# Fitting a Minibinder to the Basic Face of an Rrf2-Family Regulator

The target is an Rrf2 family transcriptional regulator from an Acidobacteriota bacterium, possibly one domain of it. Rrf2 proteins are typically DNA-binding regulators with a winged helix-turn-helix fold. The binder is an 81-residue minibinder.

Target sequence: MLMLSKSSAYAIRALSYLAMQPPGKLCGSREISEQEDIPSSFLCKILLDLRRKRMLRSYKGIGGGYELALPPDKINLLMIVQCIEGEMTLTECILEEGQCSVHGQCALHDSWVELRNQLMHFLETQTLANLVRTRLNQQSDPAEHKRLETSGFKDQSTSLSTKPSA

Starting binder sequence: GPEERLKAALKLLKMLLDIIENSKNPEVKEAAFEKMFDVLVKYGIEIEFDDYYDDEEDDEDDDIKSITKNARKKVEYLLSQ

Backbone model:
């Protein structure tokens, strides 16, 4: 399972949205669904799963909603994917579904293990804080960004268009 | 066709909701709950979803009951049309 499911992708979007909010703001499910274009049936299950794994706190009633239960720099992609997909195993053989039938003796085993370890490392090192920082840099003020594009100042990359250190 | 597939999906959802509410086997209930969402997503059936906050520490069963109630309400509405 080398690709993120649709549910994992939606979960990353929902958590990123929450991470972009001012501290202390609670977001309702309708707001998250509308702002991130996540179908409500996906979001309902995603929010339940994330709360069960203590990645979100929820508050019922008027003025209630959701907030992150951990700082964004303590939430990485591997945690999110495992929460949504269950225990994600990258020990499966690239040639077979399930465990490697030759138990490390196939010609691709060593190369696959190295690639899998790099993938695991990538997922572990990509924090929600990093994703939010990159997203905000790419998502300049929509009004300002739209105005600059329509005014003919096409060479003006401004404001939030900073080079990410990645 | 599409109408026939939706009607079959609604009947399946009704059966899944009955399992969620009545089964004494937690693994069967959880499997049915997971399958319910797969079907809801596949057919674009949106349910109302109340915002929650934790007044006490035992709200997992309350969340499942609330979601199941809202899903049943939507399914029965769609079946009545």
């Amino acid at each position: 399972m080398l690709m993120l499911s649709k549910s994992s992708a939606y979960a990353i979007r929902a958590l990123s949205y929450l991470a972009m909010q001012p501290p202390g703001k609670l977001c309702g499910s309708r707001e998250i669904s509308e702002q991130e274009d996540i179908p409500s049936s996906f979001l309902c299950k995603i929010l339940l799963d994330l709360r069960r794994k203590r990645m979100l706190r929820s508050y019922k009633g008027i003025g209630g909603g959701y907030e992150l239960a951990l700082p964004p720099d303590k939430i990485n992609l591997l945690m999110i994917v495992q929460c949504i997909e269950g225990e994600m195993t990258l020990t499966e053989c690239i040639l077979e579904e399930g465990q490697c039938s030759v138990h490390g003796q196939c010609a691709l085993h060593d190369s696959w293990v190295e690639l899998r370890n790099q993938l695991m490392h990538f997922l572990e090192t990509q924090t929600l804080a990093n994703l939010v920082r990159t997203r905000l840099n790419q998502q300049s003020d929509p009004a300002e960004h739209k105005r600059l594009e329509t005014s003919g100042f096409k060479d003006q990359s401004t404001s939030l268009s900073t080079k990410p250190s990645a | 066709g599409p109408e026939e597939r939706l009607k079959a999906a609604l009947k399946l959802l009704k059966m899944l909701l009955d399992i969620i509410e009545n089964s004494k086997n937690p693994e069967v209930k959880e499997a049915a709950f997971e399958k319910m969402f797969d079907v809801l997503v596949k057919y674009g059936i949106e349910i109302e979803f109340d915002d929650y906050y934790d007044d006490e520490e035992d709200d997992e069963d309350d969340d499942i009951k609330s979601i199941t109630k809202n899903a049943r309400k939507k399914v029965e509405y769609l079946l009545s049309q």

The site on the target combines a helix (S40 to R52), a loop near S29 and R30, and a hairpin around K60 to G64. It is rich in positive charge, from R30, K45, R51, R52 and K60, with a greasy patch at F42, C44 and L48. The binder meets it with helix 2, a long acidic loop and helix 3. All structures and effects here are computed from interface scores; none has been measured.

## The end of helix 2 and the acidic loop

The first mutant is V41I/Y52D. On binder helix 2, V41 packs against target F42; in the loop, Y52 grazes Y59, K60, G65 and Y66. The interaction made by the V41I/Y52D variant is predicted to gain strength over the incumbent, so it becomes the new incumbent. I41 now reaches S41 as well as F42, while D52 only brushes G61. The larger aliphatic side chain probably fills the greasy patch better, though the two replacements are not separated.

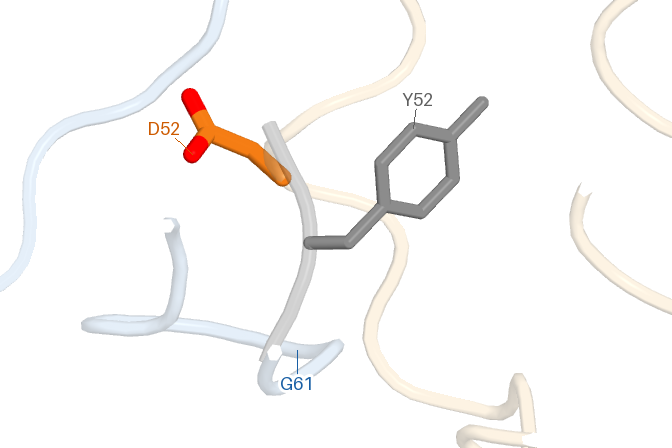
Y52D in the binder loop, with the old side chain in gray, the new one in orange and target residue G61 in blue. These views use one predicted model apiece and draw its polar contacts as dashes; the text goes by what most predictions agree on, which may be fewer bonds.

The next mutant, L40P/I41M, stays at this end of helix 2. L40 lightly touches target S41, and I41 packs on S41 and F42. The predicted binding outcome for L40P/I41M, with the incumbent as the point of comparison, is a large loss, and the incumbent stays. The model offers no trustworthy bound arrangement, so contacts cannot explain the result. Proline commonly disrupts helices, which may contribute.

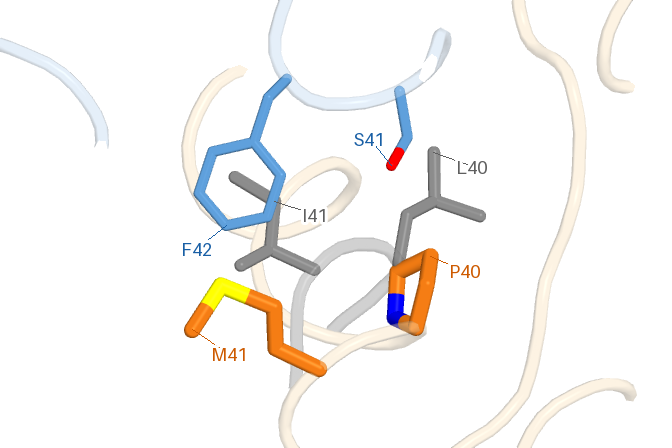
L40P and I41M on binder helix 2, beside target residues S41 and F42.

## The start of helix 3 and its approach

D55Y/E60D changes a loop residue, D55, that has no steady target contact, and a helix 3 residue, E60, that forms a salt bridge with target R52. Modeling suggests that, upon D55Y/E60D, the binder retains its affinity for the target; the incumbent stays. Y55 skims the hairpin from Y59 to I62, and D60 bridges both R51 and R52. The shorter acid keeps its negative charge, which likely suits this basic pair.

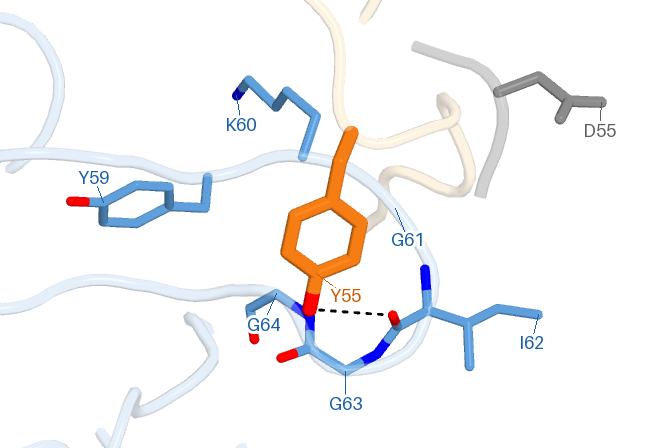
D55Y in the binder loop, near target hairpin residues Y59, K60, G61 and I62.

E56Y/E60D pairs the same helix 3 replacement with a different loop position. E56 has no steady contact, and E60 again starts from its salt bridge with R52. The interaction made by the E56Y/E60D variant is predicted to keep the strength of the incumbent, which stays. Y56 only grazes K60, and D60 bridges R51 and R52, but binder E46 no longer packs on S40. These small exchanges may simply offset one another.

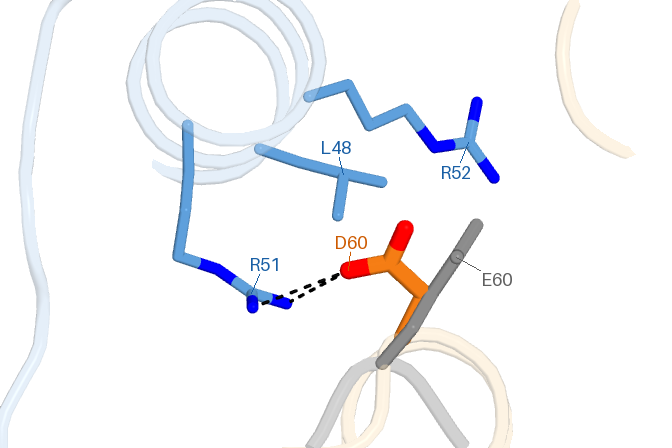
E60D on binder helix 3, facing target residues L48, R51 and R52.

F33L/D55Y/E60D adds a helix 2 replacement to a pair already seen. F33 packs on target L48; D55 and E60 start as before. The predicted binding outcome for F33L/D55Y/E60D, with the incumbent as the point of comparison, is a gain, and this mutant becomes the incumbent. L33 itself touches L48 and R52 only lightly, yet F37 now packs on L48 and D63 on R51. Since D55Y/E60D alone is neutral, the gain points to F33L, perhaps because a smaller side chain leaves its neighbors room.

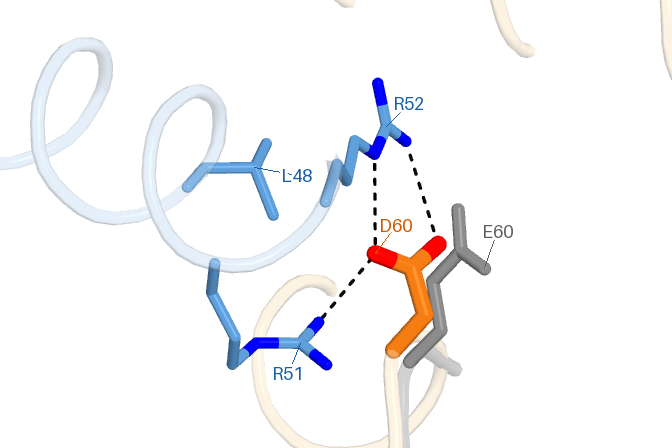
E60D on binder helix 3 in the mutant that also carries F33L and D55Y, with target residues L48, R51 and R52.

## The loop pocket around S29 and C44

F49L/S66N replaces a loop phenylalanine that packs on target S29, R30, S33, S40, L43 and C44, its backbone hydrogen bonding to R30. S66, on helix 3, has no steady contact. Modeling suggests that, upon F49L/S66N, the binder gains affinity for the target, and the mutant becomes the incumbent. L49 keeps the backbone bond and its packing on S29, R30 and S40. Nearby, D51 gives up a salt bridge with R30 but packs on G28 and S29 and hydrogen bonds to S29. The slimmer leucine may let D51 settle there; N66 still touches nothing steadily.

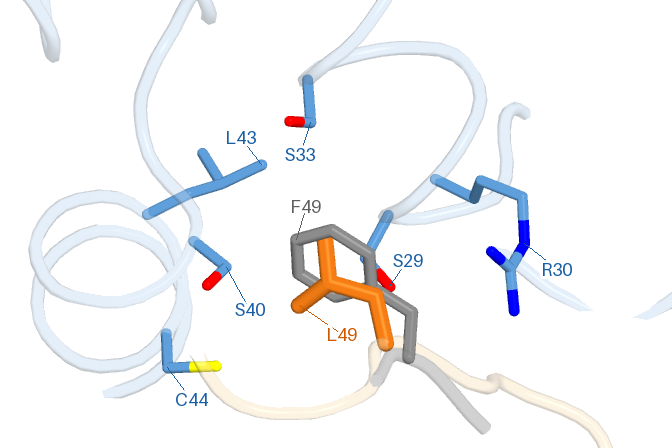
F49L in the binder loop, surrounded by target residues S29, R30, S33, S40, L43 and C44.

L40I/I41S/D63A returns to helix 2 and adds helix 3. L40 brushes S41, I41 packs on S41 and F42, and D63 packs on and salt-bridges R51. The interaction made by the L40I/I41S/D63A variant is predicted to lose strength against the incumbent, which stays. I40 packs on S41, S41 of the binder keeps only F42, and A63 merely grazes L48. D58 picks up a salt bridge with R51, but losing an acid and a greasy side chain together plausibly costs more.

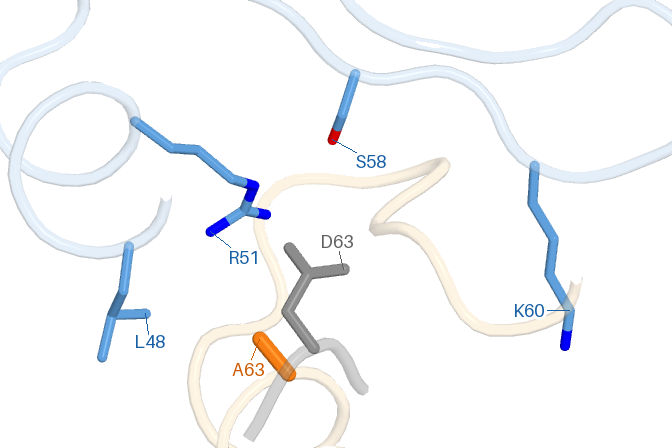
D63A on binder helix 3, near target residues L48, R51, S58 and K60.

L49Y/Y53D/Y55H alters three loop positions. L49 packs on S29, R30 and S40 and holds R30 through its backbone, Y53 packs on K60, and Y55 skims K60 and G61. The predicted binding outcome for L49Y/Y53D/Y55H, with the incumbent as the point of comparison, is a large loss; the incumbent stays. Y49 adds packing on S33 but loses the backbone bond, D53 has no steady contact, and D51 lets go of G28 and S29. The bulkier ring at 49 may be crowding D51 out.

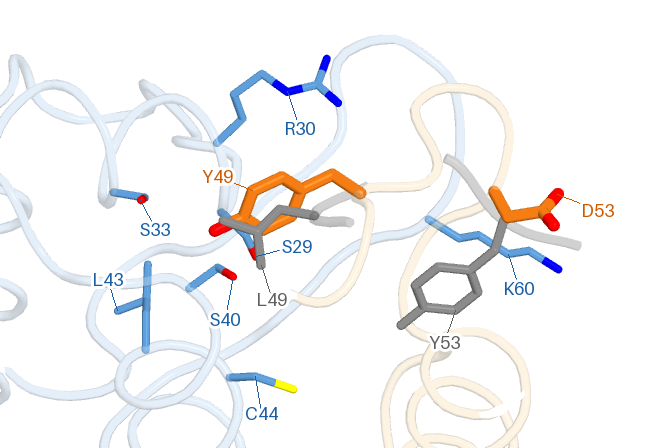
L49Y and Y53D in the binder loop, with target residues S29, R30, S40 and K60 among those drawn.

## Across both helices and the loop

F37M/D52Y/D59G spans all three binder segments. F37 packs on C44, K45 and L48, D52 packs on G61 and I62, and D59 has no steady contact. Modeling suggests that, upon F37M/D52Y/D59G, the binder loses much of its affinity for the target, so the incumbent stays. M37 drops C44, Y52 keeps only I62, and G59 grazes R51 and K60. D51 also loses its backbone pairing with G61. Removing two acids near a basic surface is a likely part of the cost.

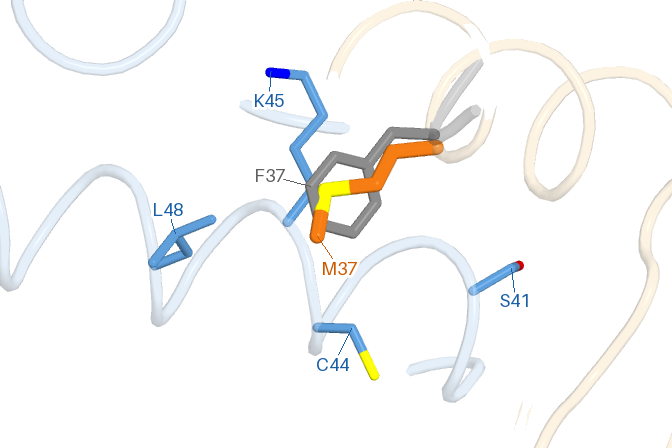
F37M on binder helix 2, over target residues S41, C44, K45 and L48.

E48R/L49F targets neighboring loop residues: E48 lies lightly against R30, and L49 makes the contacts already described. The interaction made by the E48R/L49F variant is predicted to lose much strength against the incumbent, which stays. F49 recovers broad packing, including S33, L43 and C44, but without the backbone bond to R30, while R48 touches nothing steadily. Like charges probably repel at R30, and contacts from D51, D52 and Y53 to the hairpin are lost too.

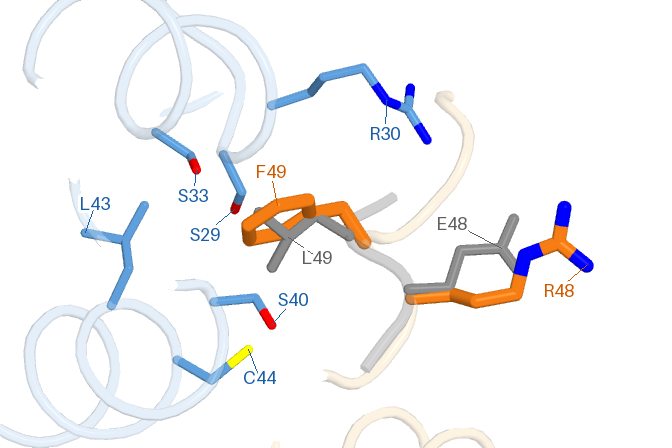
E48R and L49F in the binder loop, beside target residues S29, R30, S33, S40, L43 and C44.

L40T/E48Q/I64Y starts from L40 brushing S41, E48 brushing R30, and I64 on helix 3 packing on L48. The predicted binding outcome for L40T/E48Q/I64Y, with the incumbent as the point of comparison, is a large loss, and the incumbent stays. T40 still brushes S41 and Q48 hydrogen bonds to R30, but Y64 trades L48 for a faint touch on R52. L49 shifts from R30 and S40 toward C44. Losing the greasy match at L48 may matter, though the three replacements cannot be told apart.

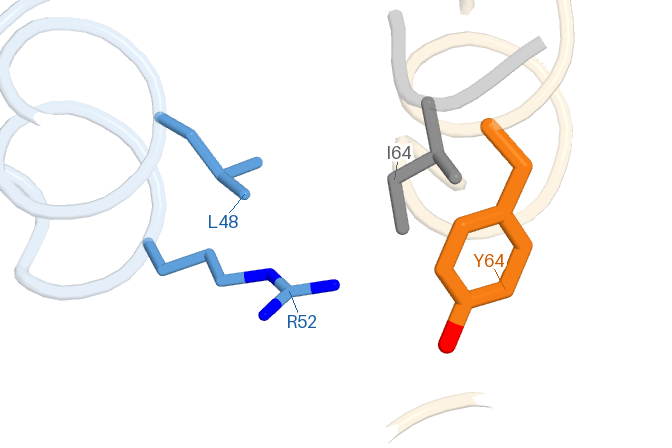
I64Y on binder helix 3, near target residues L48 and R52.

I45K/L49F/I67A changes two loop residues and one on helix 3. I45 lightly touches S41, L49 sits in its pocket, and I67 brushes C44. Modeling suggests that, upon I45K/L49F/I67A, the binder loses much of its affinity for the target; the incumbent stays. The whole pose shifts: K45 of the binder has no steady contact, F49 packs only on S41, and A67 packs on C44. Giving up the contacts around R30 is a plausible cost, but what moves the pose is unclear.

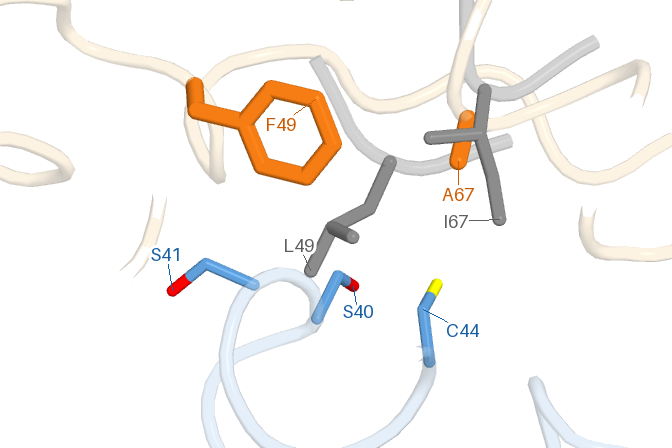
L49F and I67A in the binder, near target residues S40, S41 and C44.

E30K/E57N works on charge. E30, on helix 2, forms a salt bridge with R52; E57, in the loop, has no steady contact. The interaction made by the E30K/E57N variant is predicted to lose strength against the incumbent, which stays. Neither K30 nor N57 gains a steady contact, though D58 forms a salt bridge with K60. Lysine facing arginine likely turns attraction into repulsion.

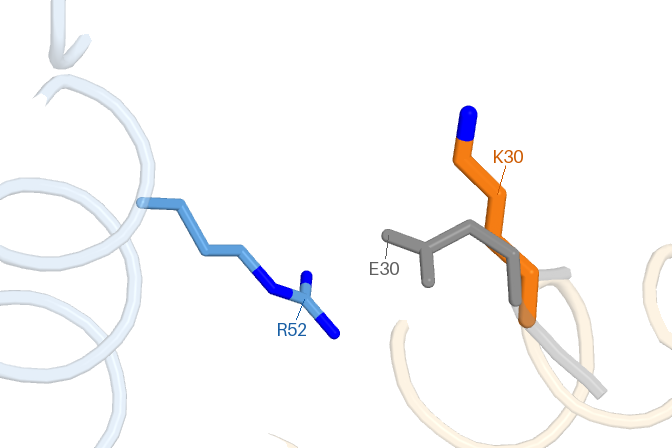
E30K on binder helix 2, facing target residue R52.

L40N/E46N/Y55F starts from L40 brushing S41, E46 packing on S40, and Y55 skimming K60 and G61. The predicted binding outcome for L40N/E46N/Y55F, with the incumbent as the point of comparison, is a large loss, and the incumbent stays. The model cannot place this mutant with confidence, so the contacts neither explain the loss nor assign it to one replacement.

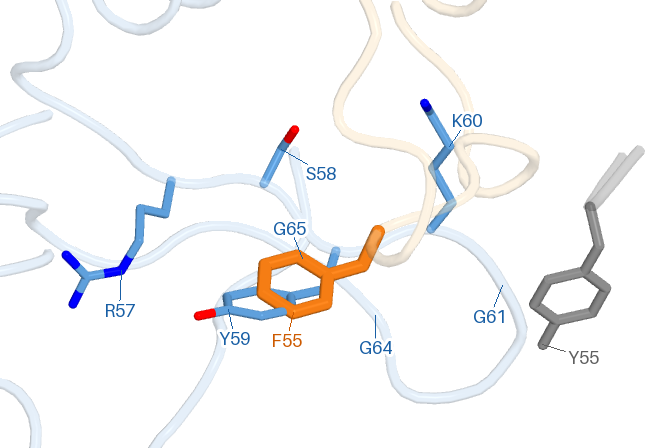
Y55F in the binder loop, near target residues Y59, K60 and G61.

F37L/D61E revisits helix 2, where F37 packs on C44, K45 and L48, and changes D61 on helix 3, which has no steady contact. Modeling suggests that, upon F37L/D61E, the binder gains affinity for the target, and the mutant becomes the incumbent. L37 keeps only K45, but I41 now also packs on K45, D54 on K60 and D60 on R51. A smaller side chain may let its neighbors close in; E61 preserves the charge without a steady contact.

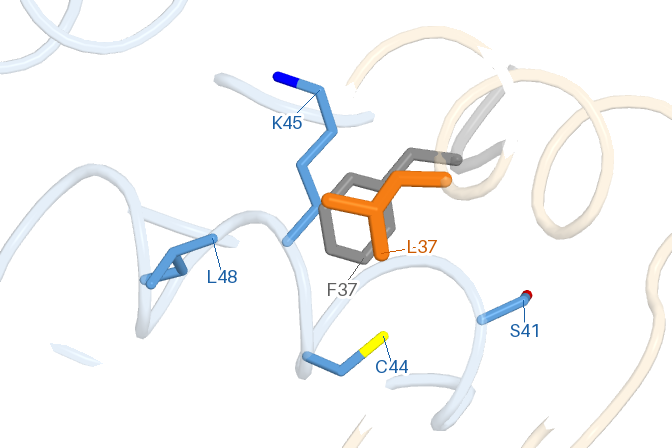
F37L on binder helix 2, with target residues S41, C44, K45 and L48.

## The assembled interface

F37L/D61E, with the replacements carried before it, is the best design overall, and it is predicted to bind far better than the starting one.

Best binder sequence: GPEERLKAALKLLKMLLDIIENSKNPEVKEAALEKMLDVLIKYGIEIELDDDYDYEEDDDEDDIKNITKNARKKVEYLLSQ

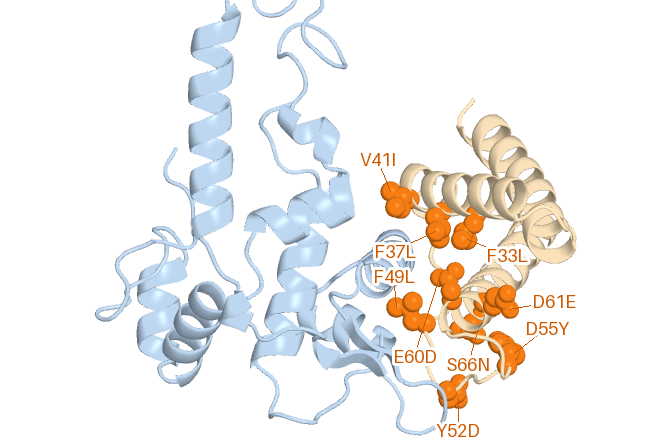
The whole complex, with the target in pale blue, the binder in pale orange, and the side chains that differ from the start as orange spheres.

The predictions favor a binder that meets this target's basic face with acids and its greasy patch with modest aliphatic side chains. On the helices, E30, D60 and D63 answer R51, R52 and K60. E30K and D63A both appear in weaker mutants, whereas E60D is tolerated. In the loop, D51 holds S29, and D52 suits the hairpin better than tyrosine does in the mixed mutants tried.

Leucine at 33 has the clearest support. Leucine at 37 and 49 and isoleucine at 41 are also favored, although their gains arrive with partners. Every replacement of L40 sits in a losing mutant, so leucine is the cautious choice there, as is isoleucine at 64. Y53 is worth keeping for its packing on K60.

What to avoid, on the same evidence, is positive charge facing R30 or R52, proline in helix 2, and an aromatic ring returned to position 49 once leucine is in place. Most of these warnings come from combined replacements, so they are leads to test one at a time.